Binder substitutions against an Lrp/AsnC family transcriptional regulator

The target was an Lrp/AsnC family transcriptional regulator.

Target sequence: MDEILEILEKDARITAQEIAKLTKKDVASVKKKIKKFEKEGIILRYKTVINEQLIETQNKKIRALIEVNVLPQKNLGFDYIAERIYKFPEVTSCYLVSGTYDLLIVVEGRDMQTISNFIAEKLSPLEHVRGTVTHFLLKKYKEDNVILKYRDENKRIAISY

Starting minibinder sequence: MSLMEKLVKKGVNVYNPKSDVAVYAKMHKGRLIVQIVRFEEEGFTDRTFVLENPTEEKLLEALRKVLSEEEIEELREAASQ

Predicted structure:
């Protein structure tokens, strides 16, 4: 992977000047390369990792990891079904996986009833969906290579590097 | 009426307080969508089946993957309320 991309993946707020210093390249070259990556769709978005447990809000969302079994159809394979699923705004991630189920999706909602209603009213009625298993996400320890620090009264909560 | 017909007629979750299980079923374009939720101390699980050309036997087969025979009988009683 290009060194500029590796640096940006670790710190999306880093400046082109700082990247140029780290890579021993001129700033103009770095800026041009970043713009090229954006234009070519290699860089899709700059994203903030937020520790939501430290935010006090009435509209805190919950998340579920949902195993989806699908019947691949004709010559469409899994891509057709995946597209119909990931177009729902409730779905924040959609992965084709190996193993005992076909897709793993991440769904957000205000509460558990909202997620259950999404499953029953939107997800399961899709023509090629054969069943689901839902796992409510109770706690995030690490995400996007970032350790999510919780209240640490006795340092007993495992934190992995 | 069969369990399938009772659940679909209810149109809402059928809750069994003894096992903390709720079952919801509806028909959609000839398919039976069956949602089974088990409440647990630290959350709950949701398992949903989509049954093609549904029959009472297919429903029972699906329920047996997640419910005991006792829980199924309790569901029959709750669905009759």
């Amino acid at each position: 992977m290009d060194e500029i991309l590796e640096i940006l993946e670790k710190d999306a707020r880093i400046t082109a000047q700082e990247i140029a210093k780290l890579t021993k390249k001129d700033v103009a070259s770095v800026k041009k390369k970043i713009k090229k990556f954006e234009k070519e769709g290699i860089i899709l978005r700059y994203k903030t990792v937020i520790n939501e447990q430290l935010i006090e809000t009435q509209n805190k969302k919950i998340r579920a990891l949902i195993e989806v079994n699908v019947l691949p159809q004709k010559n469409l394979g899994f891509d057709y079904i995946a597209e119909r699923i990931y177009k729902f705004p409730e779905v924040t991630s959609c992965y084709l996986v190996s193993g005992t189920y076909d897709l793993l999706i991440v769904v957000e909602g205000r509460d558990m009833q909202t997620i259950s209603n999404f499953i029953a009213e939107k997800l399961s009625p899709l023509e090629h969906v054969r069943g689901t298993v839902t796992h409510f996400l109770l706690k995030k320890y690490k995400e996007d290579n970032v350790i999510l620090k919780y209240r640490d009264e006795n340092k007993r909560i495992a934190i992995s590097y | 009426m069969s369990l399938m017909e009772k659940l679909v007629k209810k149109g809402v979750n059928v809750y069994n307080p003894k096992s903390d299980v709720a079952v919801y079923a509806k028909m959609h374009k000839g398919r039976l969508i069956v949602q089974i939720v088990r409440f647990e101390e630290e959350g709950f699980t949701d398992r949903t089946f989509v049954l093609e050309n549904p029959t009472e036997e297919k429903l029972l087969e699906a329920l047996r993957k997640v419910l005991s025979e006792e829980e199924i009988e309790e569901l029959r009683e709750a669905a009759s309320q």

Every structure and outcome below was computed, and none was confirmed by experiment.

Step 1. Binder Lys26, which formed a salt bridge from the second strand to target Glu121, was changed to Tyr. In terms of predicted binding, this was a setback from the starting design, which remained the template, meaning the best design so far. The variant could not be placed on the target with confidence. Tyrosine has no positive charge, so losing the pairing with the glutamate was the likely cost.

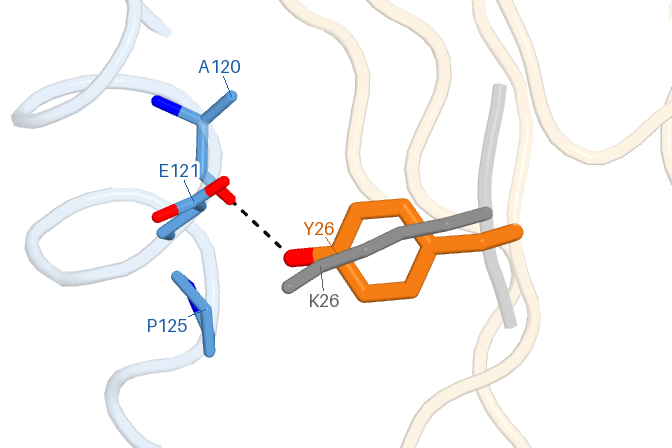
Lys26 to Tyr, with the old side chain in gray, the new one in orange, and target Ala120, Glu121 and Pro125 in blue. Here and below, any dashes link polar atoms that lie close in one sampled model; the text follows the consensus of the predictions, so the two can differ.

Step 2. Binder Thr48, on the fourth strand, was changed to Val. The threonine lay against target Ile119 and shared a backbone hydrogen bond with target Thr132. Under this substitution, the binder's modelled affinity moved downward, and the template was kept. No reliable bound arrangement emerged. Valine is close to threonine in shape, which suggested that the hydroxyl mattered.

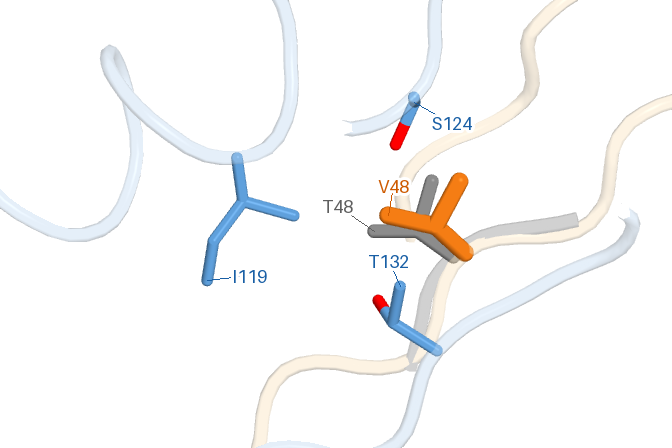
Thr48 to Val, shown with target Ile119, Ser124 and Thr132.

Step 3. Binder Val37, which only grazed target Ser116 from the third strand, was changed to Ile. Predicted affinity for the target went up, and this variant became the template. Isoleucine made the same marginal contact, while binder Asp46 lost its packing against target Thr134. These contacts did not explain the gain.

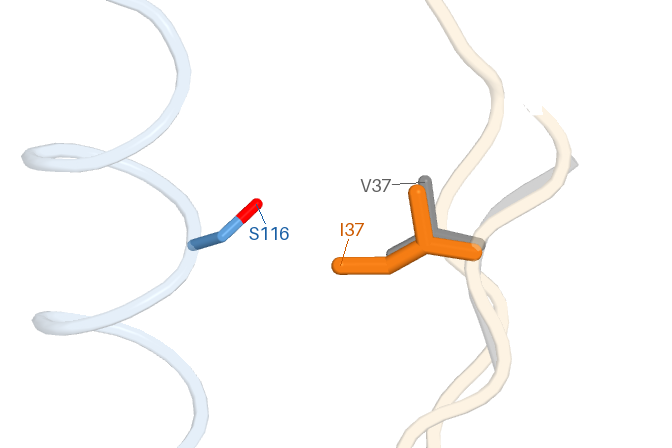
Val37 to Ile, shown with target Ser116.

Step 4. Binder Thr48 to Val was tried again, now alongside Ile37. The threonine still touched target Ile119 and paired with the backbone of target Thr132. For computed binding, the substitution was a loss relative to the template, and it was dropped. The binder's placement was again uncertain, consistent with a preference for the hydroxyl in both backgrounds.

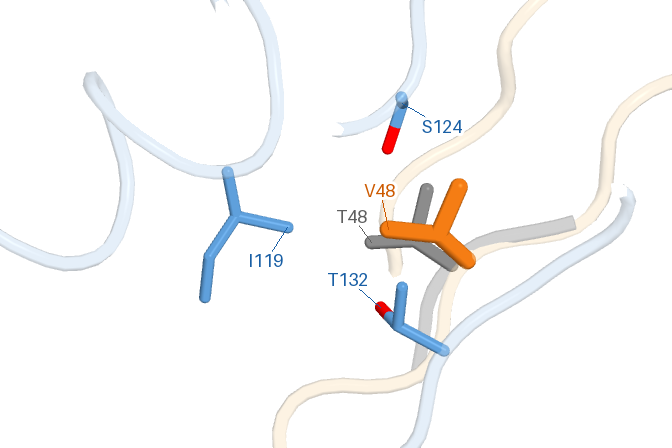
Thr48 to Val in the Ile37 design, with target Ile119, Ser124 and Thr132.

Step 5. Binder Thr48, with the same contacts to target Ile119 and Thr132, was changed to Ala. The binder's expected affinity moved sharply downward, and threonine stayed. The prediction gave no dependable complex. Alanine lacks both the hydroxyl and the branched shape that favors strands and supplies packing, which may be why it fared worse than valine.

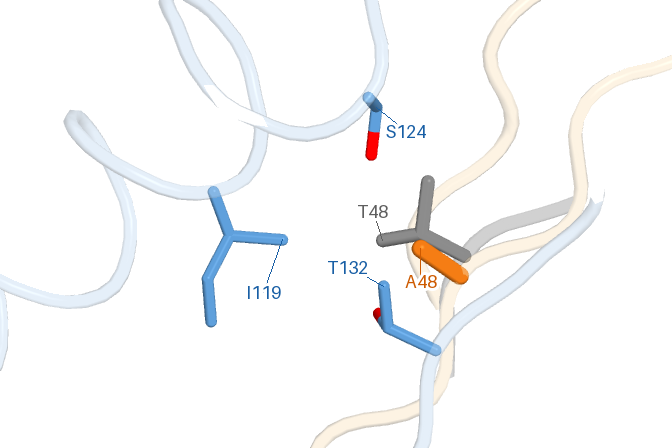
Thr48 to Ala, shown with target Ile119, Ser124 and Thr132.

Step 6. Binder Phe39, a third-strand residue with no consistent target contact, was changed to Tyr. Under this substitution, modelled affinity for the target went up, and Tyr39 joined Ile37 in the template. The tyrosine rested against target Met112. Aromatic rings pack well with methionine, but the gain could also have come from placing a more polar ring at the rim of the interface.

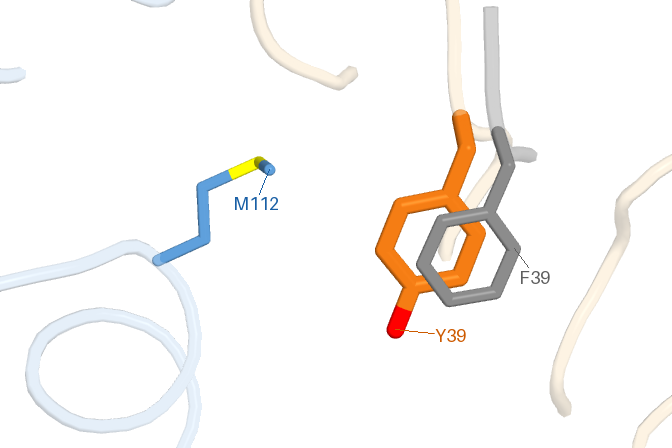
Phe39 to Tyr, shown with target Met112.

Step 7. Binder Lys26, still salt-bridged to target Glu121, was changed to Phe. In terms of predicted binding, this was a large setback, and the template kept its lysine. The variant had no trustworthy position on the target. Both aromatic replacements removed the charge and both lost ground, pointing to a need for a flexible, positive side chain here.

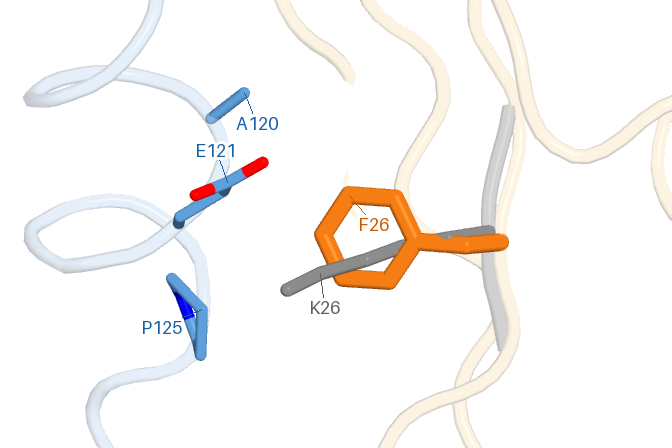
Lys26 to Phe, shown with target Ala120, Glu121 and Pro125.

Step 8. Binder Tyr24, on the second strand, was changed to Asn. The tyrosine covered target Ala120 and hydrogen-bonded to target Glu121. The binder's computed affinity moved far downward, and the substitution was discarded. New contacts could not be assigned reliably. Asparagine can form hydrogen bonds, but it was probably too short to reach the glutamate or replace the ring against the target helix.

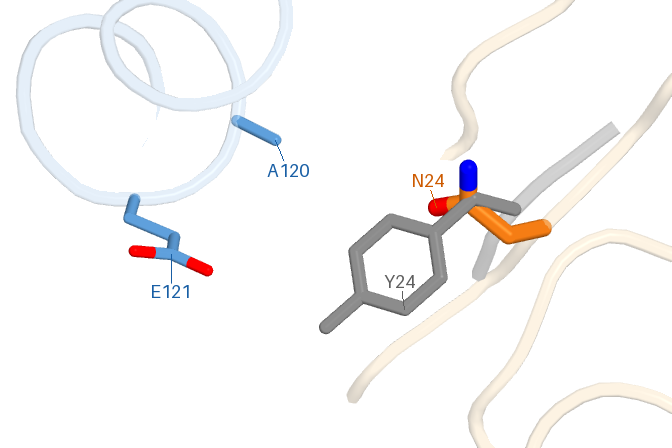
Tyr24 to Asn, shown with target Ala120 and Glu121.

Step 9. Binder Asp46, on the fourth strand, was changed to Glu. In this template, the aspartate touched target Ile119 and Thr134 and paired with the latter's backbone. Predicted affinity for the target held steady, so Asp46 stayed. Glutamate kept those contacts and added hydrogen bonds to target Thr132 and Thr134. Meanwhile, binder Thr48 gained a hydrogen bond to target Thr132 but lost its packing against target Ile119, so gains and losses may have cancelled.

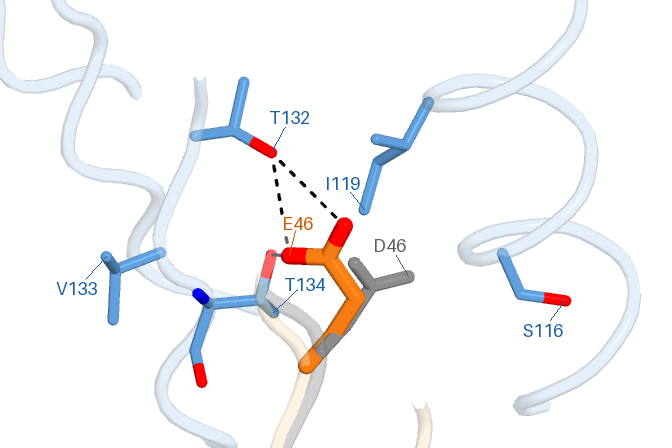
Asp46 to Glu, shown with target Ser116, Ile119, Thr132, Val133 and Thr134.

Step 10. Binder Asp46, still against target Ile119 and Thr134, was changed to Lys. For modelled binding, this was a major loss relative to the template, and it was not kept. No convincing bound structure was obtained. Since both acidic residues were tolerated, the reversed charge or lysine's greater length may have disturbed the strand pairing.

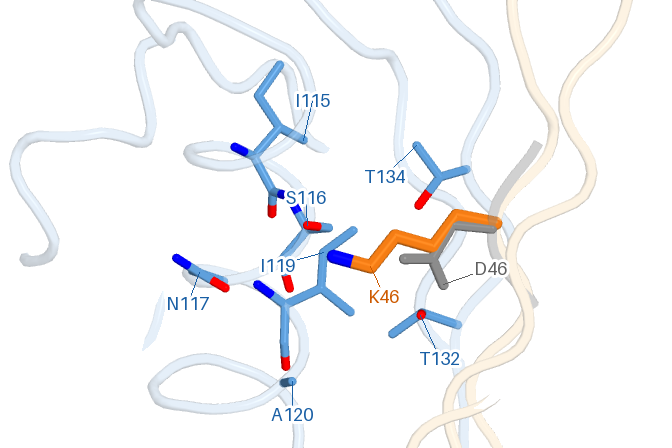
Asp46 to Lys, laid onto the template's pose, with target residues including Ser116, Ile119, Thr132 and Thr134.

Step 11. Binder His28, which leaned on target Pro125 from the second strand, was changed to Trp. Under this substitution, the binder's expected affinity moved steeply downward, and histidine was retained. Tryptophan still met the same proline, so the contacts did not account for the drop. Its larger ring system may have fitted poorly beside this target loop.

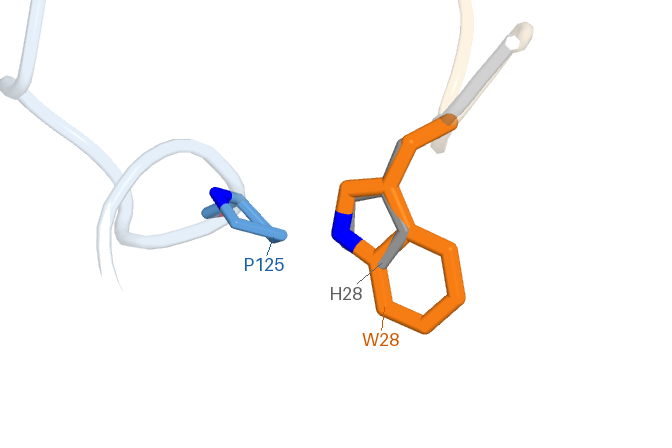
His28 to Trp, shown with target Pro125.

Step 12. Binder Phe44, which contacted target Met112, Thr134 and Phe136 from the fourth strand, was changed to Ala. Computed affinity for the target went up greatly, and Ala44 entered the template. Alanine touched only target Phe136, but contacts seen in the starting design returned elsewhere. Binder Arg31 hydrogen-bonded to the backbone of target Glu127, binder Asp46 hydrogen-bonded to target Ser116, and binder Val50 met target Ser124. Removing the bulky ring probably let the rest of the sheet settle more favorably.

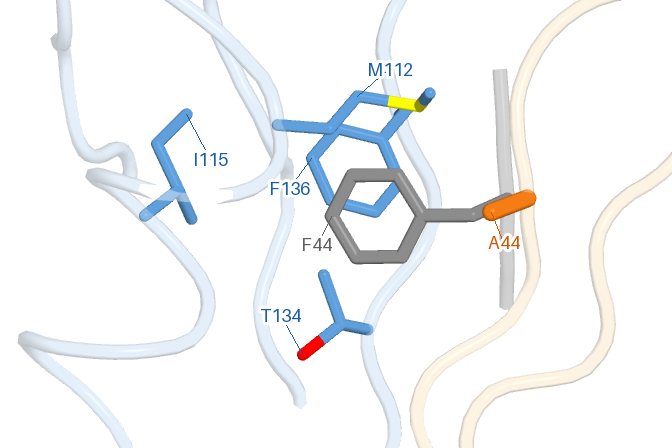
Phe44 to Ala, shown with target Met112, Ile115, Thr134 and Phe136.

Step 13. Binder Val50, on the fourth strand, was changed to Glu. The valine sat among target Ser124, Val129 and Arg130 and shared a backbone hydrogen bond with that arginine. In terms of predicted binding, the variant fell far behind the template and was set aside. Its docking was unresolved. Despite the nearby arginine, this site probably needed a compact nonpolar group and penalized a partly buried charge.

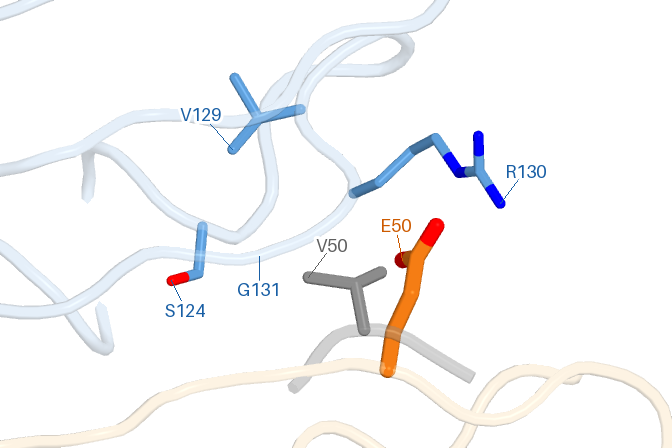
Val50 to Glu, shown with target Ser124, Val129, Arg130 and Gly131.

Step 14. Binder Ile33, which nestled against target Ser124 and Pro125 from the third strand, was changed to Lys. The binder's modelled affinity moved a long way downward, and the template stood. The complex was too uncertain to interpret. Lysine likely gave up snug packing against the proline while bringing a charge into a sheltered position.

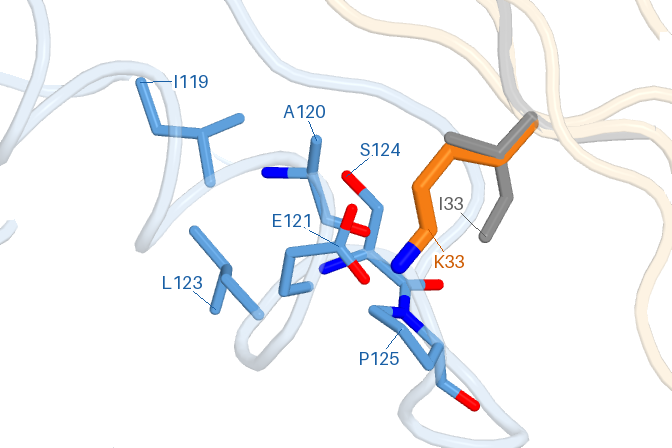
Ile33 to Lys, laid onto the template's pose, with target residues including Ala120, Glu121, Ser124 and Pro125.

Step 15. Binder Ala44, whose only target contact was Phe136, was changed to Ile. Under this substitution, expected affinity for the target went down, and alanine stayed. Isoleucine reached target Met112 as well as Phe136. As with phenylalanine, wider local contact came with a poorer result, supporting the inference that bulk here hindered the overall fit.

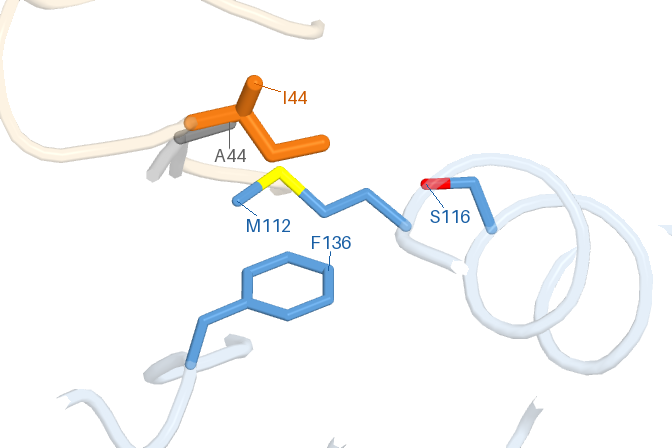
Ala44 to Ile, shown with target Met112, Ser116 and Phe136.

Step 16. Binder Glu52, a loop residue without a persistent target contact, was changed to Ile. For computed binding, this was neither a gain nor a loss, and the template kept Glu52. Isoleucine lay against target Arg130, but this peripheral contact was perhaps too exposed to contribute much.

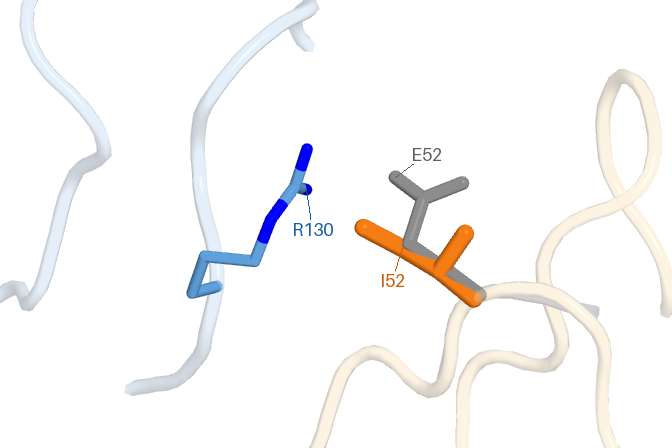
Glu52 to Ile, shown with target Arg130.

Step 17. Binder Tyr39, which by now only brushed target Met112 and Gln113, was changed to Leu. The binder's predicted affinity did not move appreciably, and Tyr39 was retained. Leucine made no lasting contact with the target. This suggested that, at least with binder Ala44 present, neither the ring nor its hydroxyl was essential.

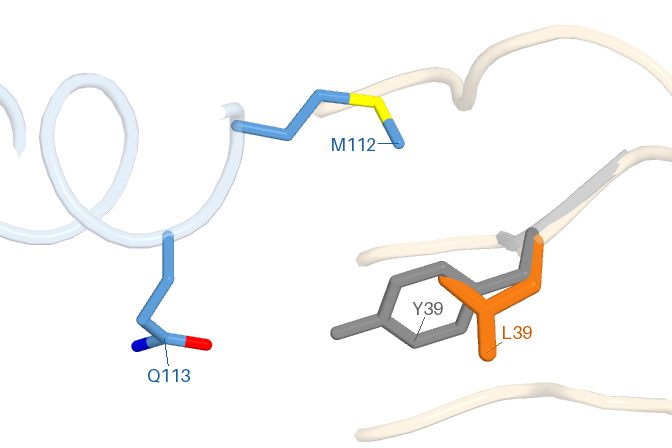
Tyr39 to Leu, shown with target Met112 and Gln113.

The best design overall was the template from step 12, carrying Val37 to Ile, Phe39 to Tyr and Phe44 to Ala. Its predicted binding was far better than that of the starting design, and its interface was modelled with confidence.

Final sequence: MSLMEKLVKKGVNVYNPKSDVAVYAKMHKGRLIVQIIRYEEEGATDRTFVLENPTEEKLLEALRKVLSEEEIEELREAASQ

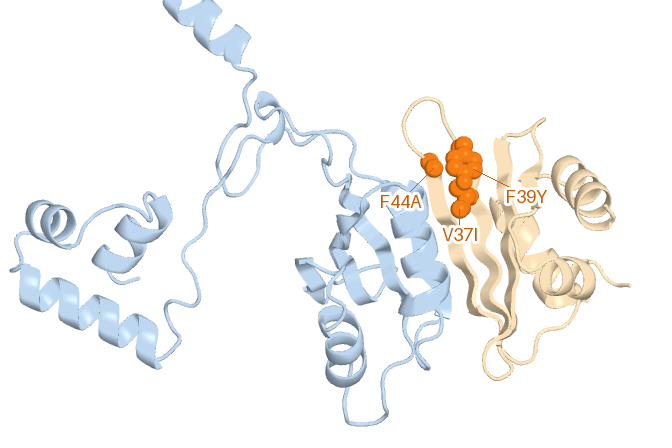
The whole final complex, with the target in pale blue, the binder in pale orange and the side chains that differ from the start as orange spheres.

The predictions favored a binder whose fourth strand paired with the target's strand, joining the backbones of binder Asp46, Thr48 and Val50 to target Thr134, Thr132 and Arg130, respectively. Along that binder strand, they preferred an acidic residue at 46, threonine's branching and hydroxyl at 48, and a compact nonpolar residue at 50. At binder position 44, facing target Phe136, small alanine did best.

Against the target helix and adjoining loop, they favored binder Tyr24 for its ring and hydroxyl beside target Ala120 and Glu121, and binder Lys26 for its positive charge opposite that glutamate. Target Pro125 was best served by the modest ring of binder His28 and the hydrophobic side chain of binder Ile33. Binder Arg31 and Gln35 hydrogen-bonded to the target backbone but were never varied. At the binder's rim, Ile was preferred to Val at 37, Tyr and Leu were comparable at 39, and Glu and Ile were comparable at 52.

The binder changes to avoid, according to the predictions, were aromatics at 26, a short side chain at 24, tryptophan at 28, lysine at 33 or 46, glutamate at 50, loss of the hydroxyl at 48, and bulk at 44, even where that bulk touched more of the target.